Reshaping a minibinder against MsrA

The most distinctive residue of the binding site was a tryptophan, its broad ring system sharing the surface with tyrosines, cysteines and charged side chains. It belonged to peptide methionine sulfoxide reductase MsrA, an enzyme that repairs oxidized methionine. All structures and binding effects described here were computed, and none was measured at the bench.

Target sequence: MSDASHDDELETATLGGGCFWCVEAVLKELDGVRSVTSGYAGGHVEDPSYEAVCRGETGHAEVVQVAFAPETIAFRDLLEVFFTIHTPTTLNREGPDVGSQYRSAVYYHNDEQRRVVESVIGELEPLYDDDIVTEVEPLETFYPAEEYHQDYFDKNPSDTYCTVNVNPKLSKLREKHAELLA

Starting 70-residue minibinder: MLEEFEEFMEEHIDSMTEEEMLEFFKLFAIFFIKDVEEKTDSEKEIDKAAEELDKAQKKFFKEFDERKKR

Folding the sequences together gives this model.
């Protein structure tokens, strides 16, 4: 019997909460998250380019696909961080990022994920003055974004966008969920 | 600030690449929304301002596409 087999068991989640550079940067800091891939989901265009998604022509949300070890971080814990770092009550906007590609979304991989996300939303709803508008739908196809977009914050930590938008979300993560950090 | 955005775009759209335009839109939106947030606590007013910016940006995406055909 080996504890190593438990560390190799991974689950996958697909989450959209604004610009995928921001969500990637935050979720990568969590203990038990093994990879975060930025991409697109929920729309109707196959193999979309970043530019087409940014123009709002594809129906896709910017998302991240997260591989995580459930023995280290539960899907529910991952969702709690996710909902902490974005505003799930604004339709087609995340702070200053305006457009349907920035909408709050969870694309579930199985029925258990659906039940967990609905439970988390139900617990959070009383905390907001407005309704939570997160799109909760089954995942159809995830399209990885171009390699340039992967690990963007790591590659460009001094970029103006990152300084203004990513750093505050990282600060909130460290304030609210320090126990989950790697 | 929206009128200034539109005047700038009318003046410069012919000399911008798509990448430059997208970068400008992202940066402008940050300062535009923060400026609105400094003037009101109303989420409805912030959302309305954001919708007006979105409409303006989409107008210039159409204009950009049309000018590229010329």
């Amino acid at each position: 019997m080996s504890d190593a087999s438990h560390d190799d068991e991974l689950e996958t989640a697909t989450l959209g909460g604004g610009c995928f550079w921001c969500v990637e940067a935050v979720l990568k800091e969590l203990d038990g998250v093994r990879s975060v891939t930025s991409g697109y989901a929920g729309g109707h265009v196959e193999d979309p380019s970043y530019e087409a998604v940014c123009r709002g022509e594809t129906g896709h949300a910017e998302v991240v696909q997260v591989a995580f070890a459930p023995e280290t971080i539960a899907f529910r814990d991952l969702l709690e961080v996710f909902f902490t770092i974005h505003t799930p009550t604004t339709l087609n906007r995340e702070g200053p990022d305006v457009g349907s590609q920035y909408r709050s979304a969870v694309y579930y991989h199985n029925d258990e994920q659906r039940r967990v996300v609905e439970s988390v939303i139900g617990e959070l709803e009383p905390l907001y003055d407005d309704d939570i508008v997160t799109e909760v739908e089954p995942l159809e196809t995830f399209y990885p974004a171009e390699e340039y977009h992967q690990d963007y914050f790591d590659k460009n930590p001094s970029d103006t966008y990152c300084t203004v938008n990513v750093n505050p979300k990282l600060s909130k993560l460290r304030e609210k969920h320090a126990e989950l950090l790697a | 600030m929206l009128e200034e955005f539109e005047e700038f775009m009318e003046e410069h759209i012919d000399s911008m690449t798509e990448e430059e335009m997208l970068e400008f839109f992202k940066l402008f939106a940050i300062f535009f929304i923060k400026d609105v947030e400094e003037k009101t606590d109303s989420e409805k007013e912030i959302d309305k301002a954001a919708e007006e910016l979105d409409k303006a940006q989409k107008k210039f995406f159409k204009e950009f596409d049309e000018r590229k055909k010329r």

The binder met the target with its second and third helices. On helix 2, L22 lay against target E51 and C54, and I30 against target P96, Y161, V164 and N165. On helix 3, E43 and D47 formed salt bridges with target R93, while A50 and D54 touched target V98. Binder E18, F61 and D65 all met target R55.

Each round made one substitution in the parent, meaning the best design up to that point.

Round 1. E43Q, on helix 3 of the binder, was favored by the calculation. The glutamate had formed a salt bridge with target R93, whereas the glutamine rested against target T90. Glutamine has nearly the same shape without the charge, so a neutral polar group may have suited this loop region better, especially with binder D47 available to pair with the arginine. Q43 was carried forward.

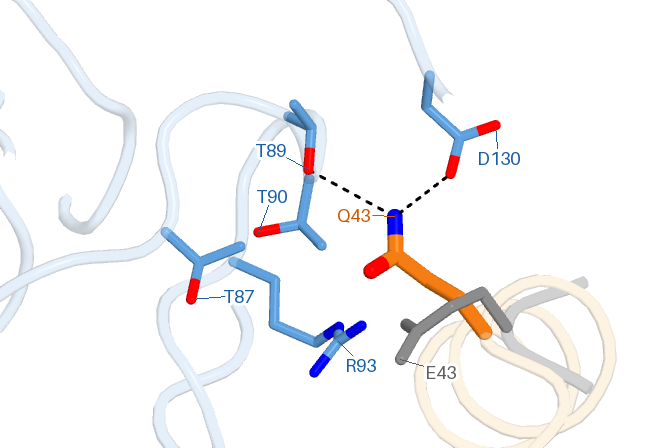
E43Q beside target T90, R93 and D130, with the old side chain in gray, the new one in orange and target residues in blue. Here and below, any dashes link polar atoms that lie close in one sampled model; a bond that most other predictions lack is treated as absent in the text.

Round 2. With K26A, on helix 2, predicted affinity was lower. The lysine had hydrogen-bonded to target Y50 and lain against target Y161, but alanine made no lasting contact. Lysine offers both a polar tip and a hydrocarbon stem, and losing them apparently outweighed the disappearance of a like-charge encounter between binder E19 and target E51. The parent kept K26.

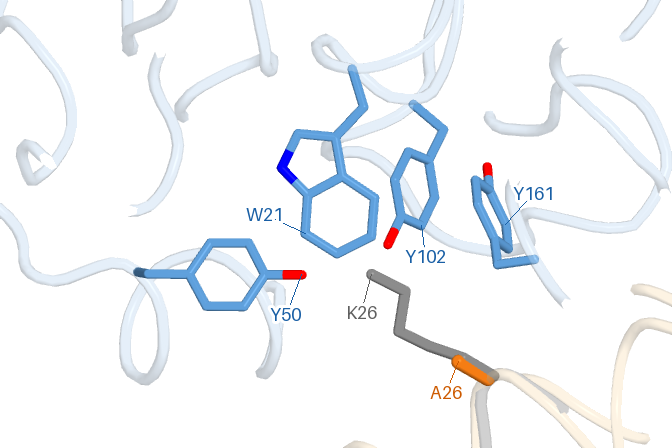
K26A among target W21, Y50, Y102 and Y161.

Round 3. I30V, on helix 2, performed about as well as the parent in silico. Valine, one carbon smaller, still reached target P96, Y161 and V164. Elsewhere, binder K26 gained contact with target W21, and binder E19 no longer sat close to target E51. This largely hydrophobic patch seemed to accept either branched side chain, and I30 stayed.

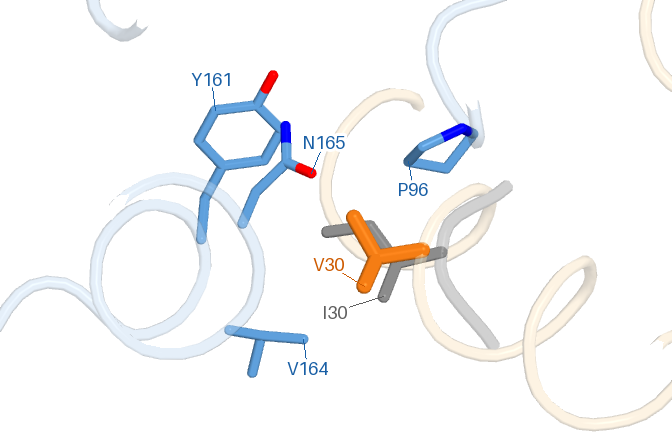
I30V with target P96, Y161, V164 and N165.

Round 4. The calculation was indifferent to E19D, on helix 2. Both the glutamate and the shorter aspartate placed a negative charge near target E51. Shortening the side chain presumably left any repulsion in place, and the substitution was not adopted.

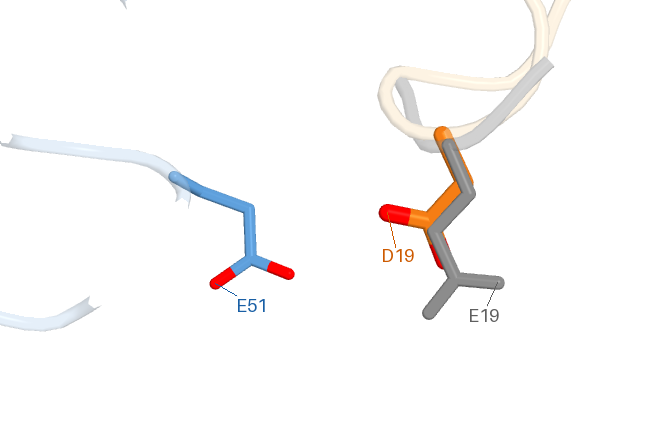
E19D next to target E51.

Round 5. Q43Y, on helix 3, underperformed the parent in silico. The glutamine's contact with target T90 disappeared, and the tyrosine only grazed target R93 and D130. A large, rigid ring may have been unable to settle where the flexible amide had, so Q43 remained.

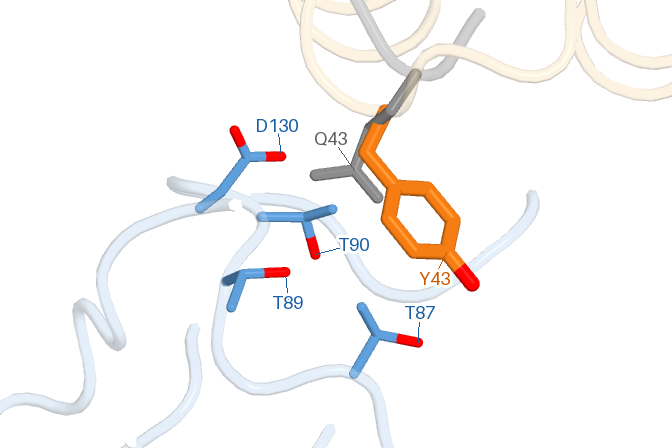
Q43Y near target T87, T89, T90 and D130.

Round 6. F61Q, on helix 3, was strongly disfavored by the calculation. The phenylalanine had rested against target R55, and with glutamine there the binder could not be placed reliably on the target. An aromatic ring can cover the flat charged group and hydrocarbon stem of an arginine, which a small amide probably could not match. F61 was retained.

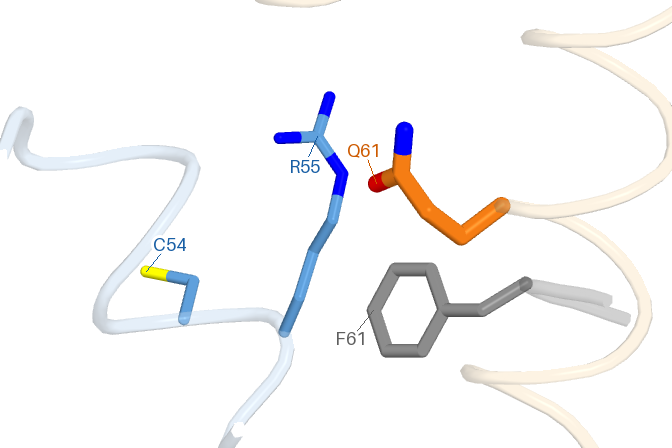
F61Q alongside target C54 and R55.

Round 7. Predicted affinity was far lower with F61E, at the same position. A glutamate could in principle pair with target R55, yet exchanging the ring's contact for that possibility left no trustworthy model of the complex. Opposite charge seemed a poor replacement for a nonpolar surface here, and the parent was unchanged.

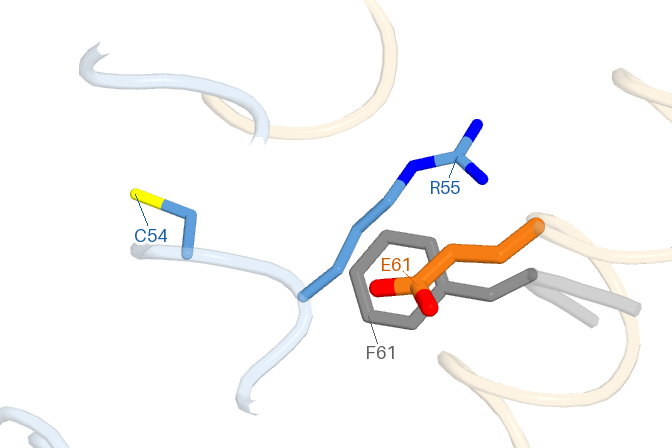
F61E with target C54 and R55.

Round 8. K58I, on helix 3, was disfavored by the calculation. The lysine had only brushed target R55, and isoleucine had no consistent partner. Binder I33 gained contact with target V98, and binder E19 was no longer near the like charge of target E51. These changes did not explain the decline, and K58 was kept.

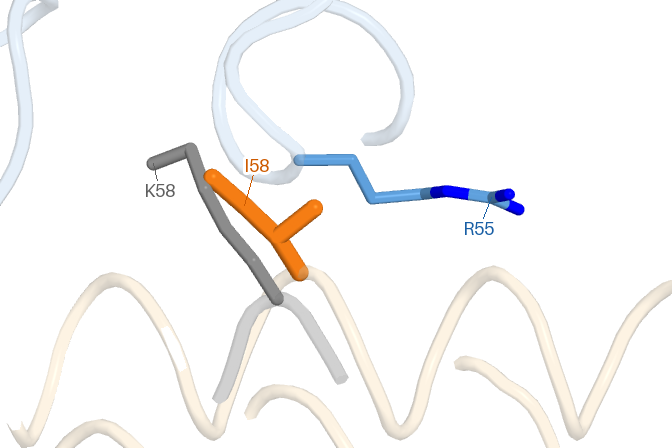
K58I near target R55.

Round 9. F61D, on helix 3, underperformed by a wide margin in silico. With aspartate replacing the ring that had leaned on target R55, the binder's placement became uncertain. Neither length of acidic side chain had worked, which suggested that reach was not the problem. F61 stayed.

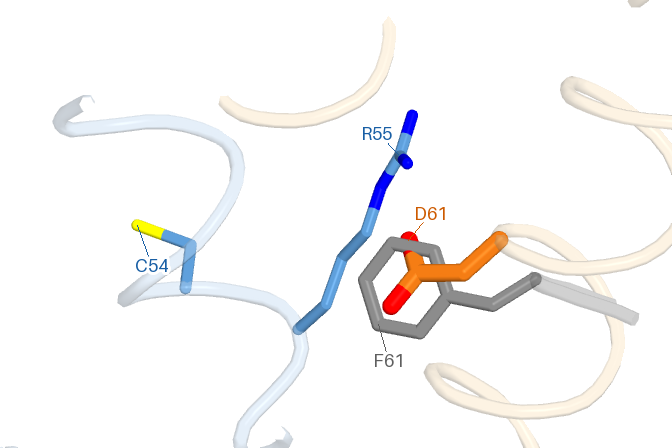
F61D beside target C54 and R55.

Round 10. For L22I, on helix 2, predicted affinity was higher. Isoleucine touched target E51 and C54, just as leucine had, while binder F61 gained contact with target C54. The two isomers differ only in where they branch, so a subtle change of shape may have let this part of the interface close more snugly. This design, with Q43 and I22, became the parent.

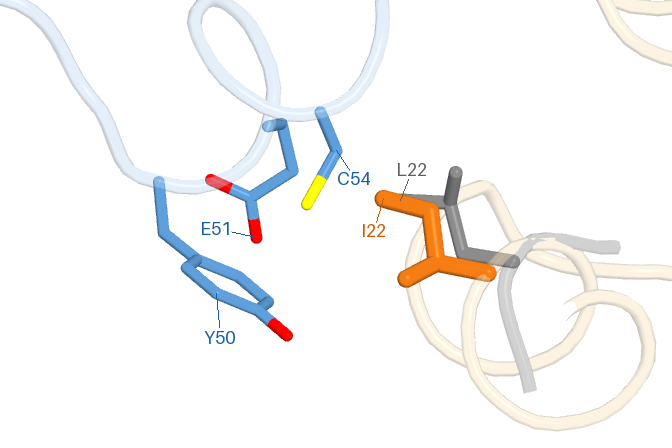
L22I with target Y50, E51 and C54.

Round 11. E18W, on helix 2, left predicted affinity about the same. The glutamate had touched target E51 and formed a salt bridge with target R55, whereas tryptophan spread across target E51, C54 and R55. Binder K26 gained a hydrogen bond to target Y102, binder L53 replaced A50 against target V98, and binder I22 lost target E51. The gains and losses may have cancelled out, and E18 remained.

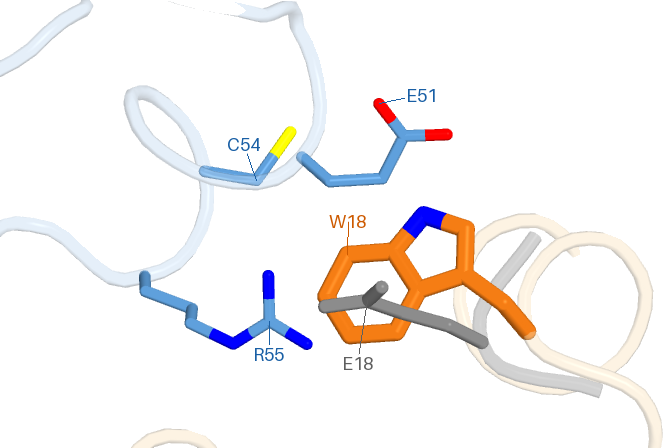
E18W alongside target E51, C54 and R55.

Round 12. The calculation heavily disfavored F61T, on helix 3. Phenylalanine had contacted target C54 and R55, but threonine reached only the arginine, and binder I30 also lost target N165. Merely touching R55 appeared insufficient, with the small side chain covering too little of the surrounding surface. The parent kept F61.

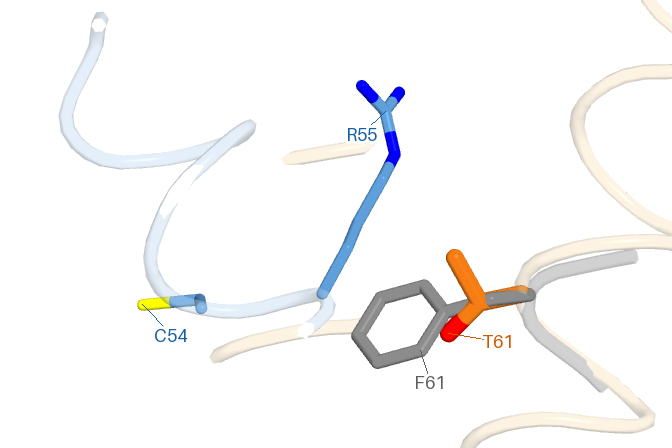
F61T near target C54 and R55.

Round 13. D65L, on helix 3, outperformed the parent in silico. The aspartate's salt bridge with target R55 gave way to leucine lying against the same arginine, and binder I22 gained contact with target Y50. Exposed salt bridges often contribute little because water competes for both charges, so nonpolar contact may have been worth more. Leucine also suits a helix better than aspartate does. L65 joined Q43 and I22 in the new parent.

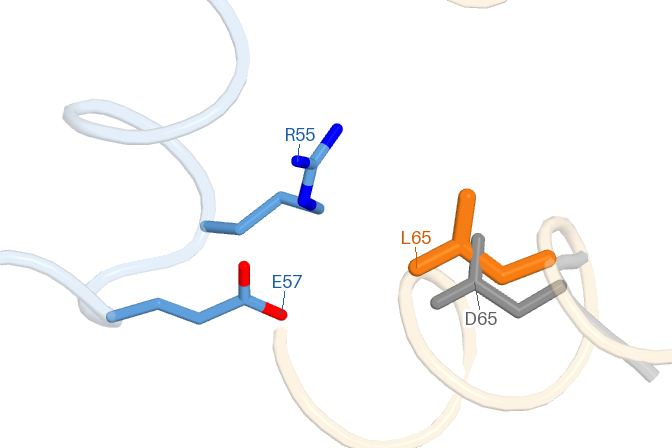
D65L with target R55 and E57.

Round 14. With I46V, on helix 3, predicted affinity was much lower. Both side chains made only glancing contact with target R93, so the local contacts offered no explanation. Farther away, binder I22 lost target Y50, and binder K26 lost target W21 and Y161. The extra carbon of isoleucine may have helped hold the binder's helices in position, and I46 was retained.

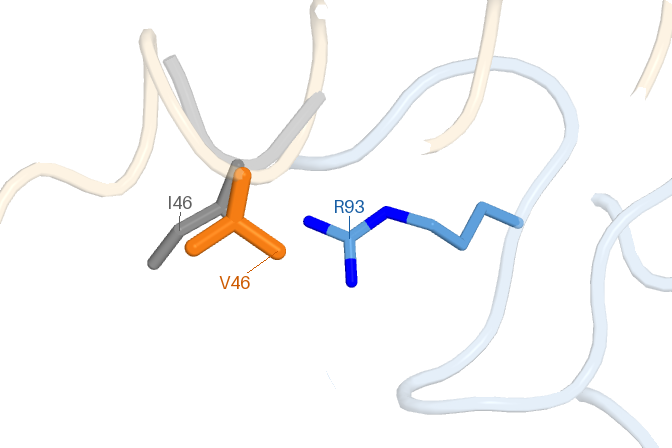
I46V beside target R93.

Round 15. A29K, on helix 2, greatly underperformed in silico. Alanine had just skimmed target P96, while lysine formed a hydrogen bond to the backbone of target V98. However, binder K58 lost target R55, and binder F61 lost target C54. Making room for the long side chain may have shifted the binder at a cost the new bond could not repay. A29 stayed.

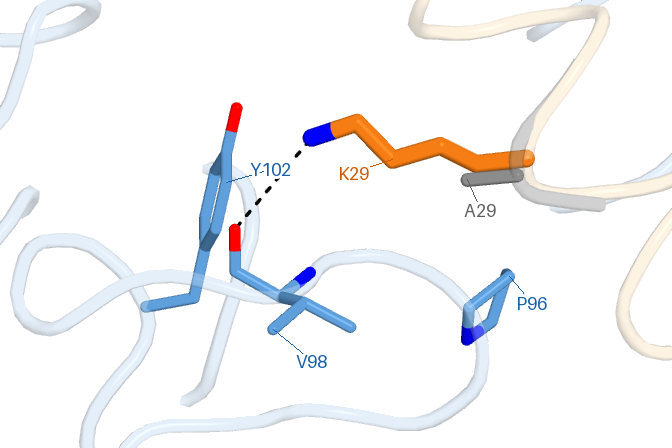
A29K among target P96, V98 and Y102.

Round 16. M21I, on helix 2, was neither favored nor disfavored by the calculation. Neither methionine nor isoleucine made a persistent contact with the target, consistent with a conservative hydrophobic exchange outside the interface. The parent kept M21.

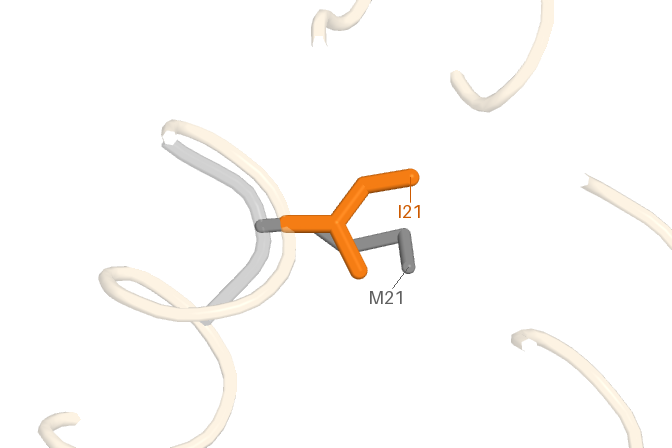
M21I, with no target residue near enough to be drawn.

Round 17. Predicted affinity fell sharply with F61M, on helix 3. Methionine kept the contact with target R55 but not the one with target C54. Binder I22 lost target Y50, binder L27 lost target Y161, and binder A50 moved from target V98 to R93. Even a sizeable hydrophobic replacement fell short, suggesting that the ring's flat, rigid shape mattered. F61 was retained.

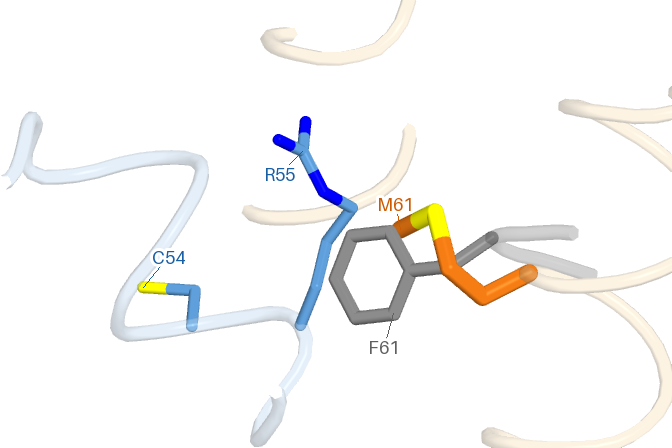
F61M next to target C54 and R55.

Round 18. A50S, on helix 3, was strongly disfavored by the calculation. The alanine's methyl group had sat against target V98, and the serine variant yielded no dependable binding arrangement. A hydroxyl pressed against valine would give up water without gaining a hydrogen-bonding partner in that side chain, a plausible reason for so large an effect. A50 remained.

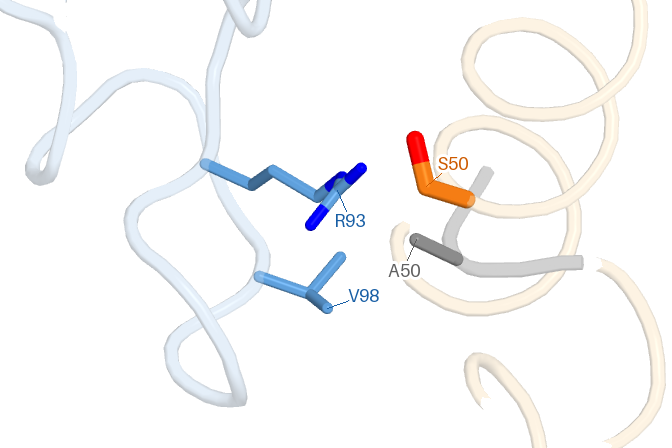
A50S with target R93 and V98.

The best design overall was the one from round 13, carrying L22I, E43Q and D65L. Its predicted affinity was far higher than that of the starting design, and its interface was modelled with confidence.

Final sequence: MLEEFEEFMEEHIDSMTEEEMIEFFKLFAIFFIKDVEEKTDSQKEIDKAAEELDKAQKKFFKEFLERKKR

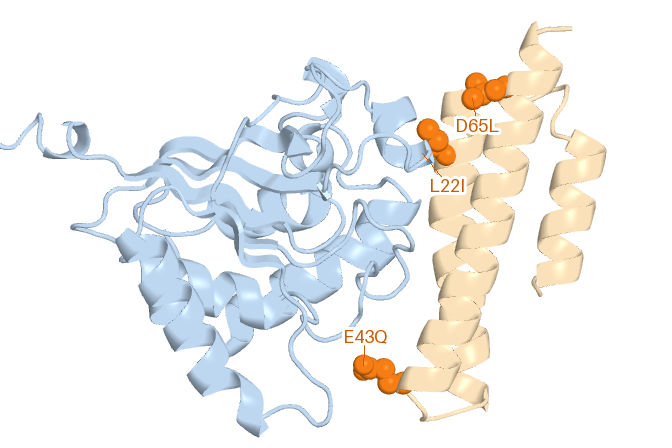
The final complex, with the target in pale blue, the binder in pale orange and the side chains changed from the start as orange spheres.

What this target wanted from a binder

Around target C54 and R55, the predictions favored well-shaped nonpolar surface: phenylalanine at binder position 61, isoleucine at 22 and leucine at 65. Position 61 was especially strict, since its acidic, polar and flexible hydrophobic replacements all lowered predicted affinity greatly. Position 18 accepted either a salt-bridging glutamate or a broad tryptophan.

Along helix 2, the calculation preferred lysine to alanine at position 26, where the long side chain ended up against target W21 and Y161. Isoleucine or valine served at position 30, facing target P96, Y161 and V164. Beside the target loop carrying P96 and V98, alanine was favored at binder positions 29 and 50. At position 43, neutral glutamine outperformed glutamate and tyrosine in silico, and in the final model it hydrogen-bonded to target D130 while binder D47 kept its salt bridge with target R93.

The predictions argued against a long charged side chain at 29, a hydroxyl at 50, and the assumption that a target arginine always calls for an acid. They also favored keeping binder I46 and K58, whose replacement lowered predicted affinity even though each had made only faint contact with the target when tested.